Design review of a minibinder against a DUF2384 domain-containing protein

The target was a DUF2384 domain-containing protein from Gammaproteobacteria.

Target sequence: MENIVGNHDTARVLRQAREVWESQVAAEEWLHSPVLALGGKSPIELLNTTEGRCRVSEVLRKIEAGDFS

Starting binder sequence: SNEVVDELINILNNADDLDDDETKDKIFEVLRKSAGESDIELAEYLEEQRKKGSARSVLRSFITYLAFDEDYGEYASELKRYFRSFRRRRRRR

Folding the sequences together gives this model.
Amino acid sequence: MENIVGNHDTARVLRQAREVWESQVAAEEWLHSPVLALGGKSPIELLNTTEGRCRVSEVLRKIEAGDFS
Amino acid sequence: SNEVVDELINILNNADDLDDDETKDKIFEVLRKSAGESDIELAEYLEEQRKKGSARSVLRSFITYLAFDEDYGEYASELKRYFRSFRRRRRRR
Repeated sequence: MENIVGNHDTARVLRQAREVWESQVAAEEWLHSPVLALGGKSPIELLNTTEGRCRVSEVLRKIEAGDFS
Repeated sequence: SNEVVDELINILNNADDLDDDETKDKIFEVLRKSAGESDIELAEYLEEQRKKGSARSVLRSFITYLAFDEDYGEYASELKRYFRSFRRRRRRR
């Protein structure tokens, strides 16, 4: 099942990743790297569903802001 | 654990370049210690990431790992702040 890459919601998450890592190259490396907590999936694989995009965005927020709520 | 994060921050504060062999070895030694002998999945993950040859990439992956951990999410943000500060001092080669 293939979602449209580059729609507004996906593009927003990709931009967020670039802002967090302060480099397009670093963001791309992170997005394509297997993540153990995601069961070995890369963040880019999660961007094809609304739930996956929300989870990736939440992780990026936690990394950047140090959410202490 | 927070001891691992503290050791990583210390390495970042003292390093001139994350890509030199000595700094990479120190980083991997600390990360390998966090896996111990009982977390084989984490150890295999770290070894696979080491093959990529970039301490920066491995640190980003580890920060992400901590952010998914229920107990250590705040340490992910702390480590990222130190990593970000270091990059500003060393960026632009």

All structures and binding effects described here were predicted by computation, and none was measured.

Round 1 made K52R and F68Y in the starting binder, the first template. K52, in helix 3, grazed target P34, while F68, in helix 4, lay against target A37, L38, R55 and V59. Introducing the pair was predicted to leave affinity about the same, and the template stayed. The variant could not be placed reliably on the target, so its contacts were unknown.

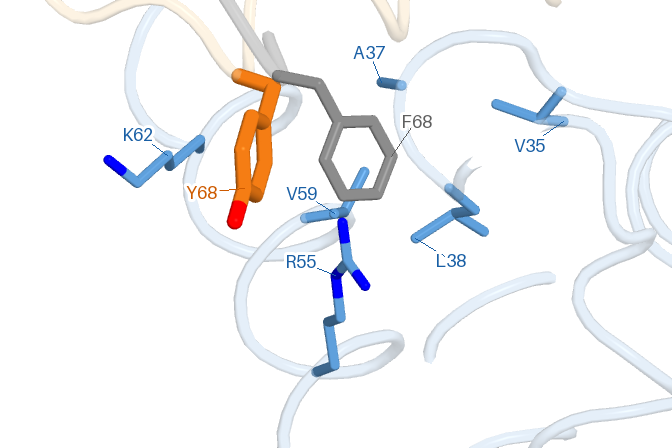
F68Y near target A37, L38, R55 and V59, with the old side chain gray, the new one orange and target residues blue. Each close-up shows one of several predicted models, with close polar atoms joined by dashes; a bond that most other predictions lack is treated as absent in the text.

Round 2 made K80R and R88K in helix 5. K80 rested on target V20 and I63, and R88 formed a salt bridge with target E22. The variant was expected to bind on par with the template and was not kept. Its position was again uncertain, though both swaps preserved positive charge, which may explain the tolerance.

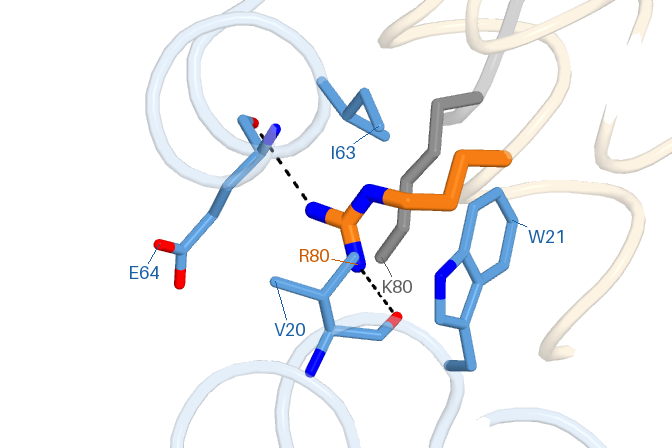
K80R beside target V20, W21, I63 and E64.

Round 3 made E41Y in helix 3 and R84W in helix 5. E41 touched target L36, and R84 lay along target E22 in a salt bridge. The change hurt predicted binding and was dropped. No dependable arrangement emerged, leaving the bulk of either new ring as only a possible cause.

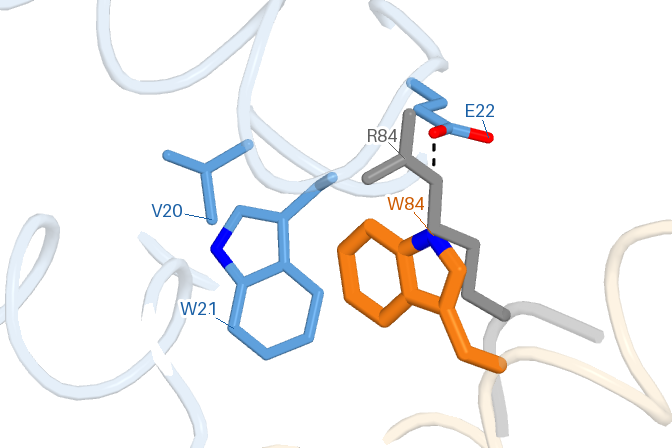
R84W beside target V20, W21 and E22.

Round 4 made R60M in helix 4 and R84I. R60 lay across target W21 and A26 and paired with target E29, while R84 paired with target E22. Bearing both substitutions, the binder was predicted to bind far more strongly, and it became the template. M60 nestled against target W21, A26, E29 and W30, and I84 still touched E22. Binder R56 took over the salt bridge to E29 and binder Q49 reached target P34, although binder K80 lost target I63 and binder R87 lost its hydrogen bond to the W21 backbone. Flexible, nonpolar methionine probably suited the tryptophan patch better than arginine, but neither mutation was tested alone.

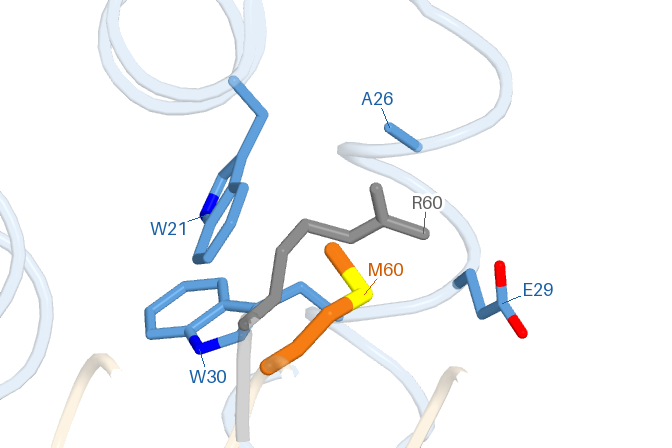
R60M among target W21, A26, E29 and W30.

Round 5 made R56I in helix 4 and S77V in helix 5. R56 held the salt bridge to target E29, and S77 hydrogen-bonded to the target's G66 backbone and to D67. Introducing them lowered predicted affinity, so both were discarded. I56 only brushed E29, V77 only skimmed target I63 through G66, and binder K80 lost a salt bridge to D67. Branched nonpolar side chains may have fitted these polar sites poorly.

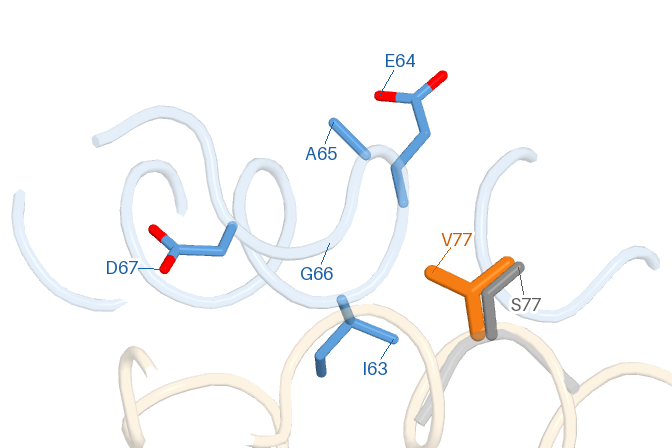
S77V along target I63, E64, A65, G66 and D67.

Round 6 made E41V and R91M. E41 leaned on target L36, and R91, near the end of helix 5, had faint contact with target V25. The variant was expected to bind much like the template, which was retained. V41 hardly reached L36 and M91 had no lasting contact, suggesting that neither original side chain contributed much.

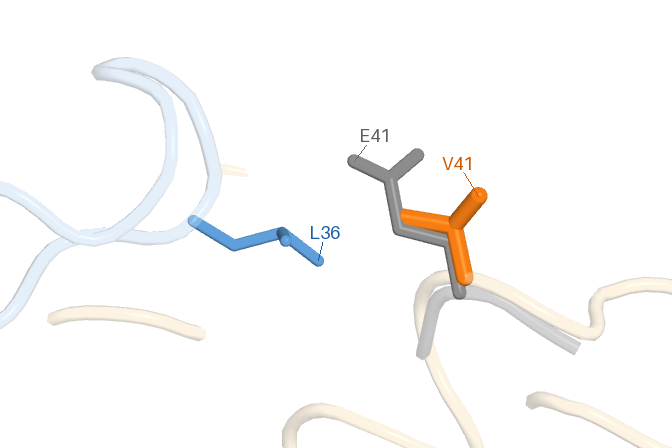
E41V beside target L36.

Round 7 made F68R and K80I. F68 covered target A37, R55, V59 and K62. K80 now hydrogen-bonded to the target's V20 backbone, lay on W21 and paired with D67. The change hurt predicted binding badly and was rejected. No trustworthy complex was obtained. Arginine at 68 would have faced the positive R55 and K62, and isoleucine could make neither of the lysine's polar bonds, so either could have been responsible.

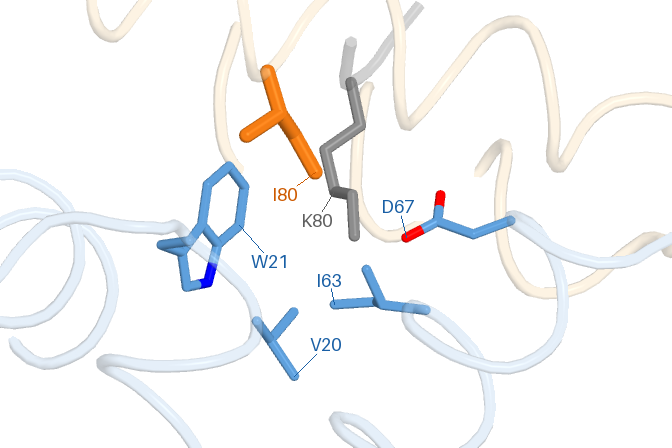
K80I near target V20, W21, I63 and D67.

Round 8 made L42M in helix 3 and I63K in helix 4. L42 sat against target L36, and binder I63 against target W21. With these substitutions, the binder was predicted to bind far less strongly, and the template stood. The variant had no well-defined position. Losing isoleucine's compact fit against the tryptophan, with a charge added, seemed a likelier cause than the milder methionine swap.

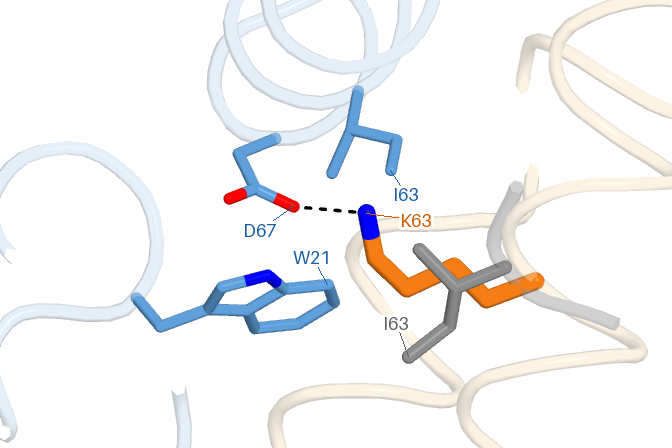
Binder I63K near target W21, I63 and D67.

Round 9 made Y45G in helix 3 and R87F in helix 5. Y45 covered target P34 and L36 and hydrogen-bonded to the P34 backbone. R87 touched target A26 and formed a salt bridge with E29. Introducing the pair sharply lowered predicted affinity, and it was set aside. G45 scarcely met L36, and binder E41 and Y65 lost that residue too. F87 kept A26 but had no charge for E29. A new hydrogen bond from binder Q49 to the P34 backbone apparently could not offset the uncovered loop and lost salt bridge.

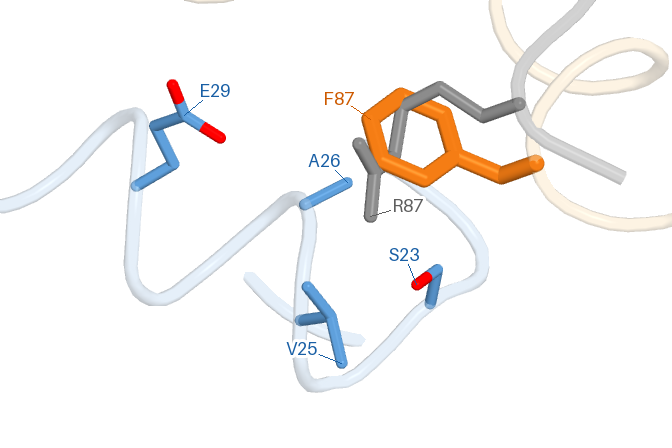
R87F near target S23, V25, A26 and E29.

Round 10 made S61E in helix 4 and K80L. S61 hydrogen-bonded to the backbone of target L36, and K80 engaged target V20, W21 and D67. The variant was expected to bind much more weakly than the template and was dropped. Its contacts could not be established. As in round 7, position 80 had lost its charge, though glutamate may also have crowded the serine's site.

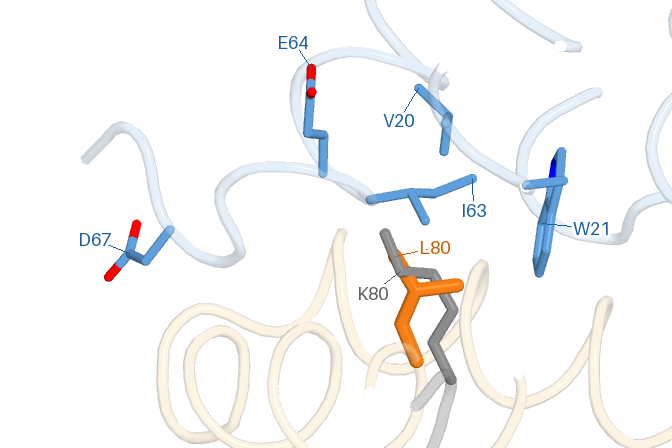
K80L near target V20, W21, I63, E64 and D67.

Round 11 made E41R and A67R. E41 touched target L36, and A67, in helix 4, sat close against target K62 and I63. The change was very damaging to predicted binding and was not kept. The model gave no clear placement. A long, positive side chain in an alanine-sized space beside K62 was a plausible cause, although E41R could not be excluded.

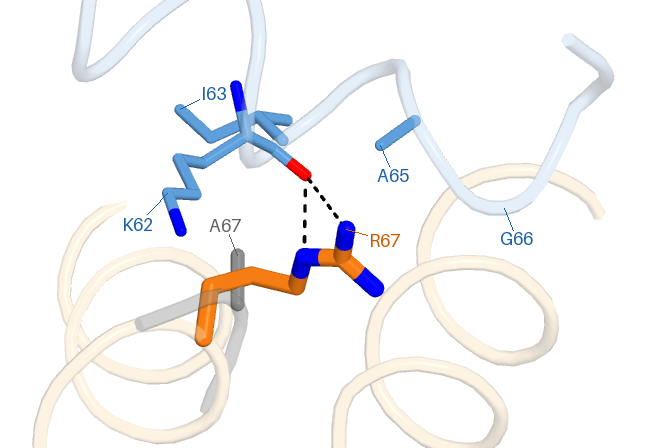
A67R against target K62, I63, A65 and G66.

Round 12 made S54N and I63F. S54, in the loop before helix 4, was just within reach of target E29, and binder I63 contacted target W21. Bearing both, the binder was predicted to bind far less strongly, so the template remained. The complex was too uncertain to read. Phenylalanine is nonpolar but larger and flatter than isoleucine, hinting that shape mattered at position 63.

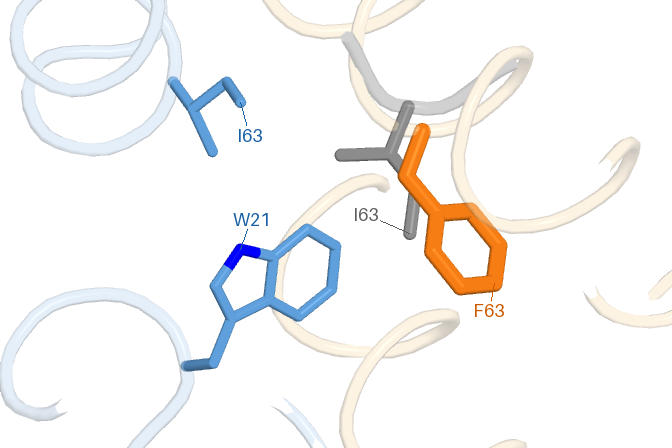
Binder I63F beside target W21 and I63.

Round 13 made I63M and, in helix 5, F83V. Both original residues pressed on target W21. Introducing the mutations greatly lowered predicted affinity, and neither was kept. M63 still met W21, but V83 had no consistent contact. Binder S54 gained a hydrogen bond to target E29, while binder S57, F68 and R87 lost contacts with target S33, R55 and A26, respectively. Shrinking position 83 probably loosened the enclosure around W21, though every replacement at 63 had also come with a large predicted loss.

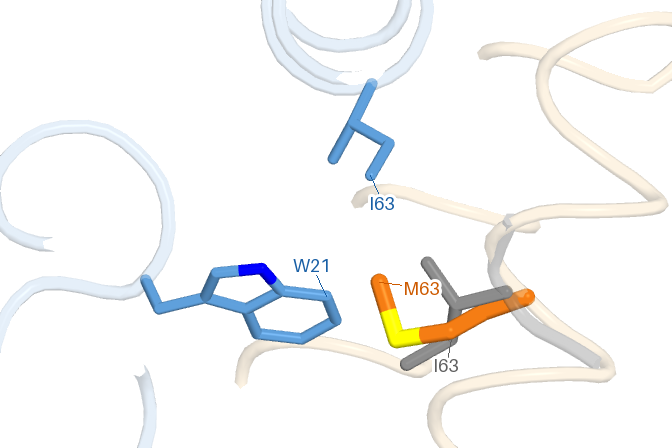
Binder I63M beside target W21 and I63.

Round 14 made Y45F and F68Q. Y45 lay over target P34 and L36 with its backbone hydrogen bond, and F68 covered target A37, R55, V59 and K62. The variant was expected to bind more strongly than the template and replaced it. F45 kept both loop residues without the hydrogen bond, suggesting that the ring was the useful part. Q68 kept A37, V59 and K62 but left R55, and binder S77 lost its bond to the target's D67 backbone. Neutral, polar glutamine may have suited that partly charged surface, but the contacts did not clearly explain the gain or assign it to either mutation.

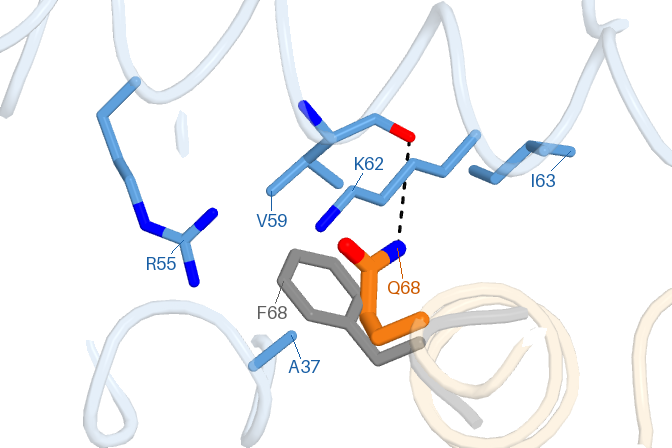
F68Q among target A37, R55, V59, K62 and I63.

Round 15 made S77A and K80R. S77 touched target G66 and hydrogen-bonded to D67, while K80 engaged target V20, W21 and D67. The change was about neutral for predicted binding, and the template stayed. A77 kept G66 without the hydrogen bond. R80 preserved the lysine's interactions and reached target I63, and binder R81 gained a salt bridge to D67. Set against round 5, this suggested that small size mattered more at 77 than the hydroxyl.

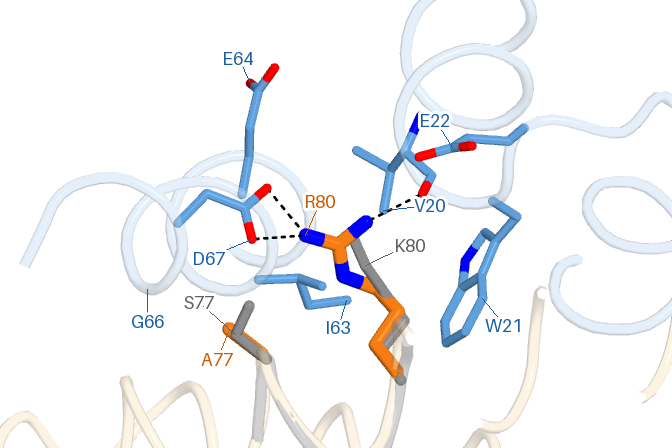
K80R and S77A near target V20, W21, E22, I63, G66 and D67.

Round 16 made Q49N in helix 3 and R87D. Q49 rested on target P34, and R87 touched target A26 and paired with E29. With these substitutions, the binder was predicted to bind far less strongly, and the variant was rejected. N49 kept P34, but D87 traded the arginine's contacts for a hydrogen bond to target S23. Binder S61 shifted its backbone bond from target L36 to P34, and binder E74 lost target S69. Placing an acid near E29 was the likeliest cause, consistent with the lost salt bridge in round 9.

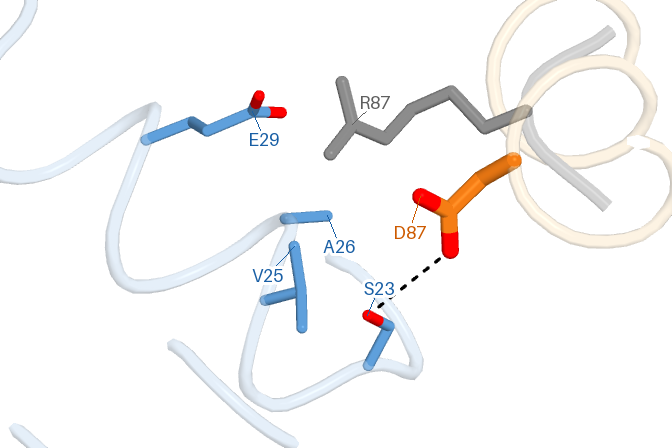
R87D near target S23, V25, A26 and E29.

Round 17 made R56A and K80R. R56 paired with target E29, and K80 with target D67 while also contacting V20 and W21. Introducing them kept predicted affinity about level, and the template was unchanged. A56 hardly touched E29 and binder M60 lost target A26, but binder S54 gained a hydrogen bond to E29, and R80 again added target I63. The R56 salt bridge thus seemed dispensable, perhaps because binder R87 also served E29, and its loss alone was unlikely to explain round 5.

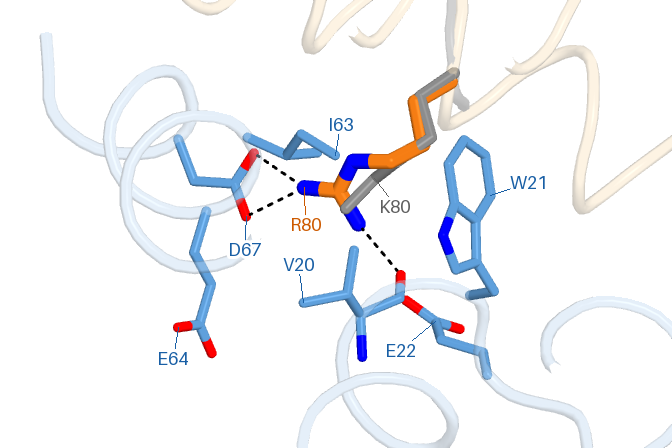
K80R among target V20, W21, E22, I63, E64 and D67.

Round 18 made S38L and K80R. S38, in the loop before helix 3, had no persistent target contact, while K80 engaged target V20, W21 and D67. The variant was expected to bind more weakly than the template and was not kept. L38 stayed clear of the target, and R80 kept the polar bonds while lying against V20, W21 and I63. Binder F45 gained target V35, and binder S61 switched from the target's L36 backbone to that of P34. These contacts did not explain the loss. Since K80R had appeared in neutral variants, an indirect effect of S38L seemed more likely.

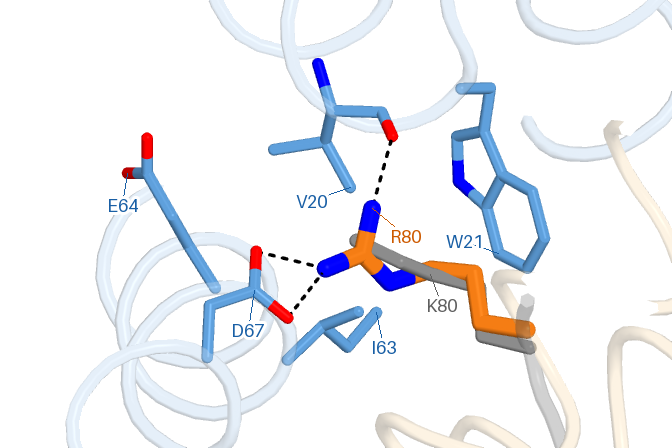
K80R beside target V20, W21, I63, E64 and D67.

The best design was the round 14 template, carrying Y45F, R60M, F68Q and R84I. It had a confidently modelled interface and was predicted to bind far better than the start.

Final binder sequence: SNEVVDELINILNNADDLDDDETKDKIFEVLRKSAGESDIELAEFLEEQRKKGSARSVLMSFITYLAQDEDYGEYASELKRYFISFRRRRRRR

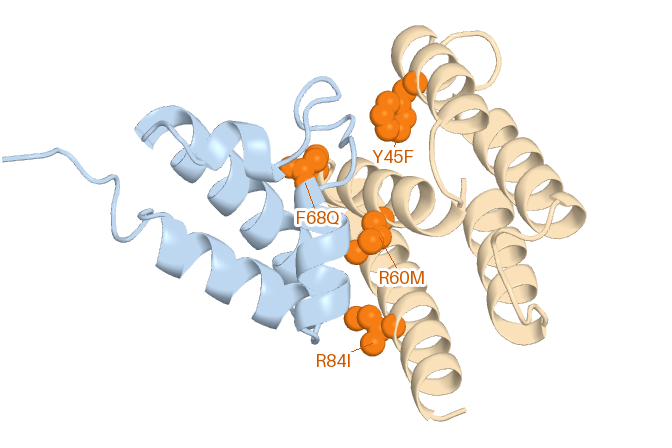
The final complex, with the target pale blue, the binder pale orange and side chains that differ from the start as orange spheres.

The predictions favored a close nonpolar enclosure of target W21 by binder M60, I63, F83 and I84, with M60 also reaching target W30. They favored a ring at binder 45 over target P34 and L36, supported by binder L42 and Y65, and neutral glutamine at 68 beside target V59 and K62. Among the polar contacts, they favored lysine or arginine at 80 for the target's V20 backbone and D67, and arginine at 87 for target E29. Small residues suited binder 61, 67 and 77, while 56 tolerated alanine, 41 valine and 91 methionine.

Because mutations came in pairs, the cautions are inferences. The predictions argued against reshaping binder I63, shrinking 45 or 83, removing the positive charge at 80 or 87, and placing arginine at 67 or 68, next to target K62.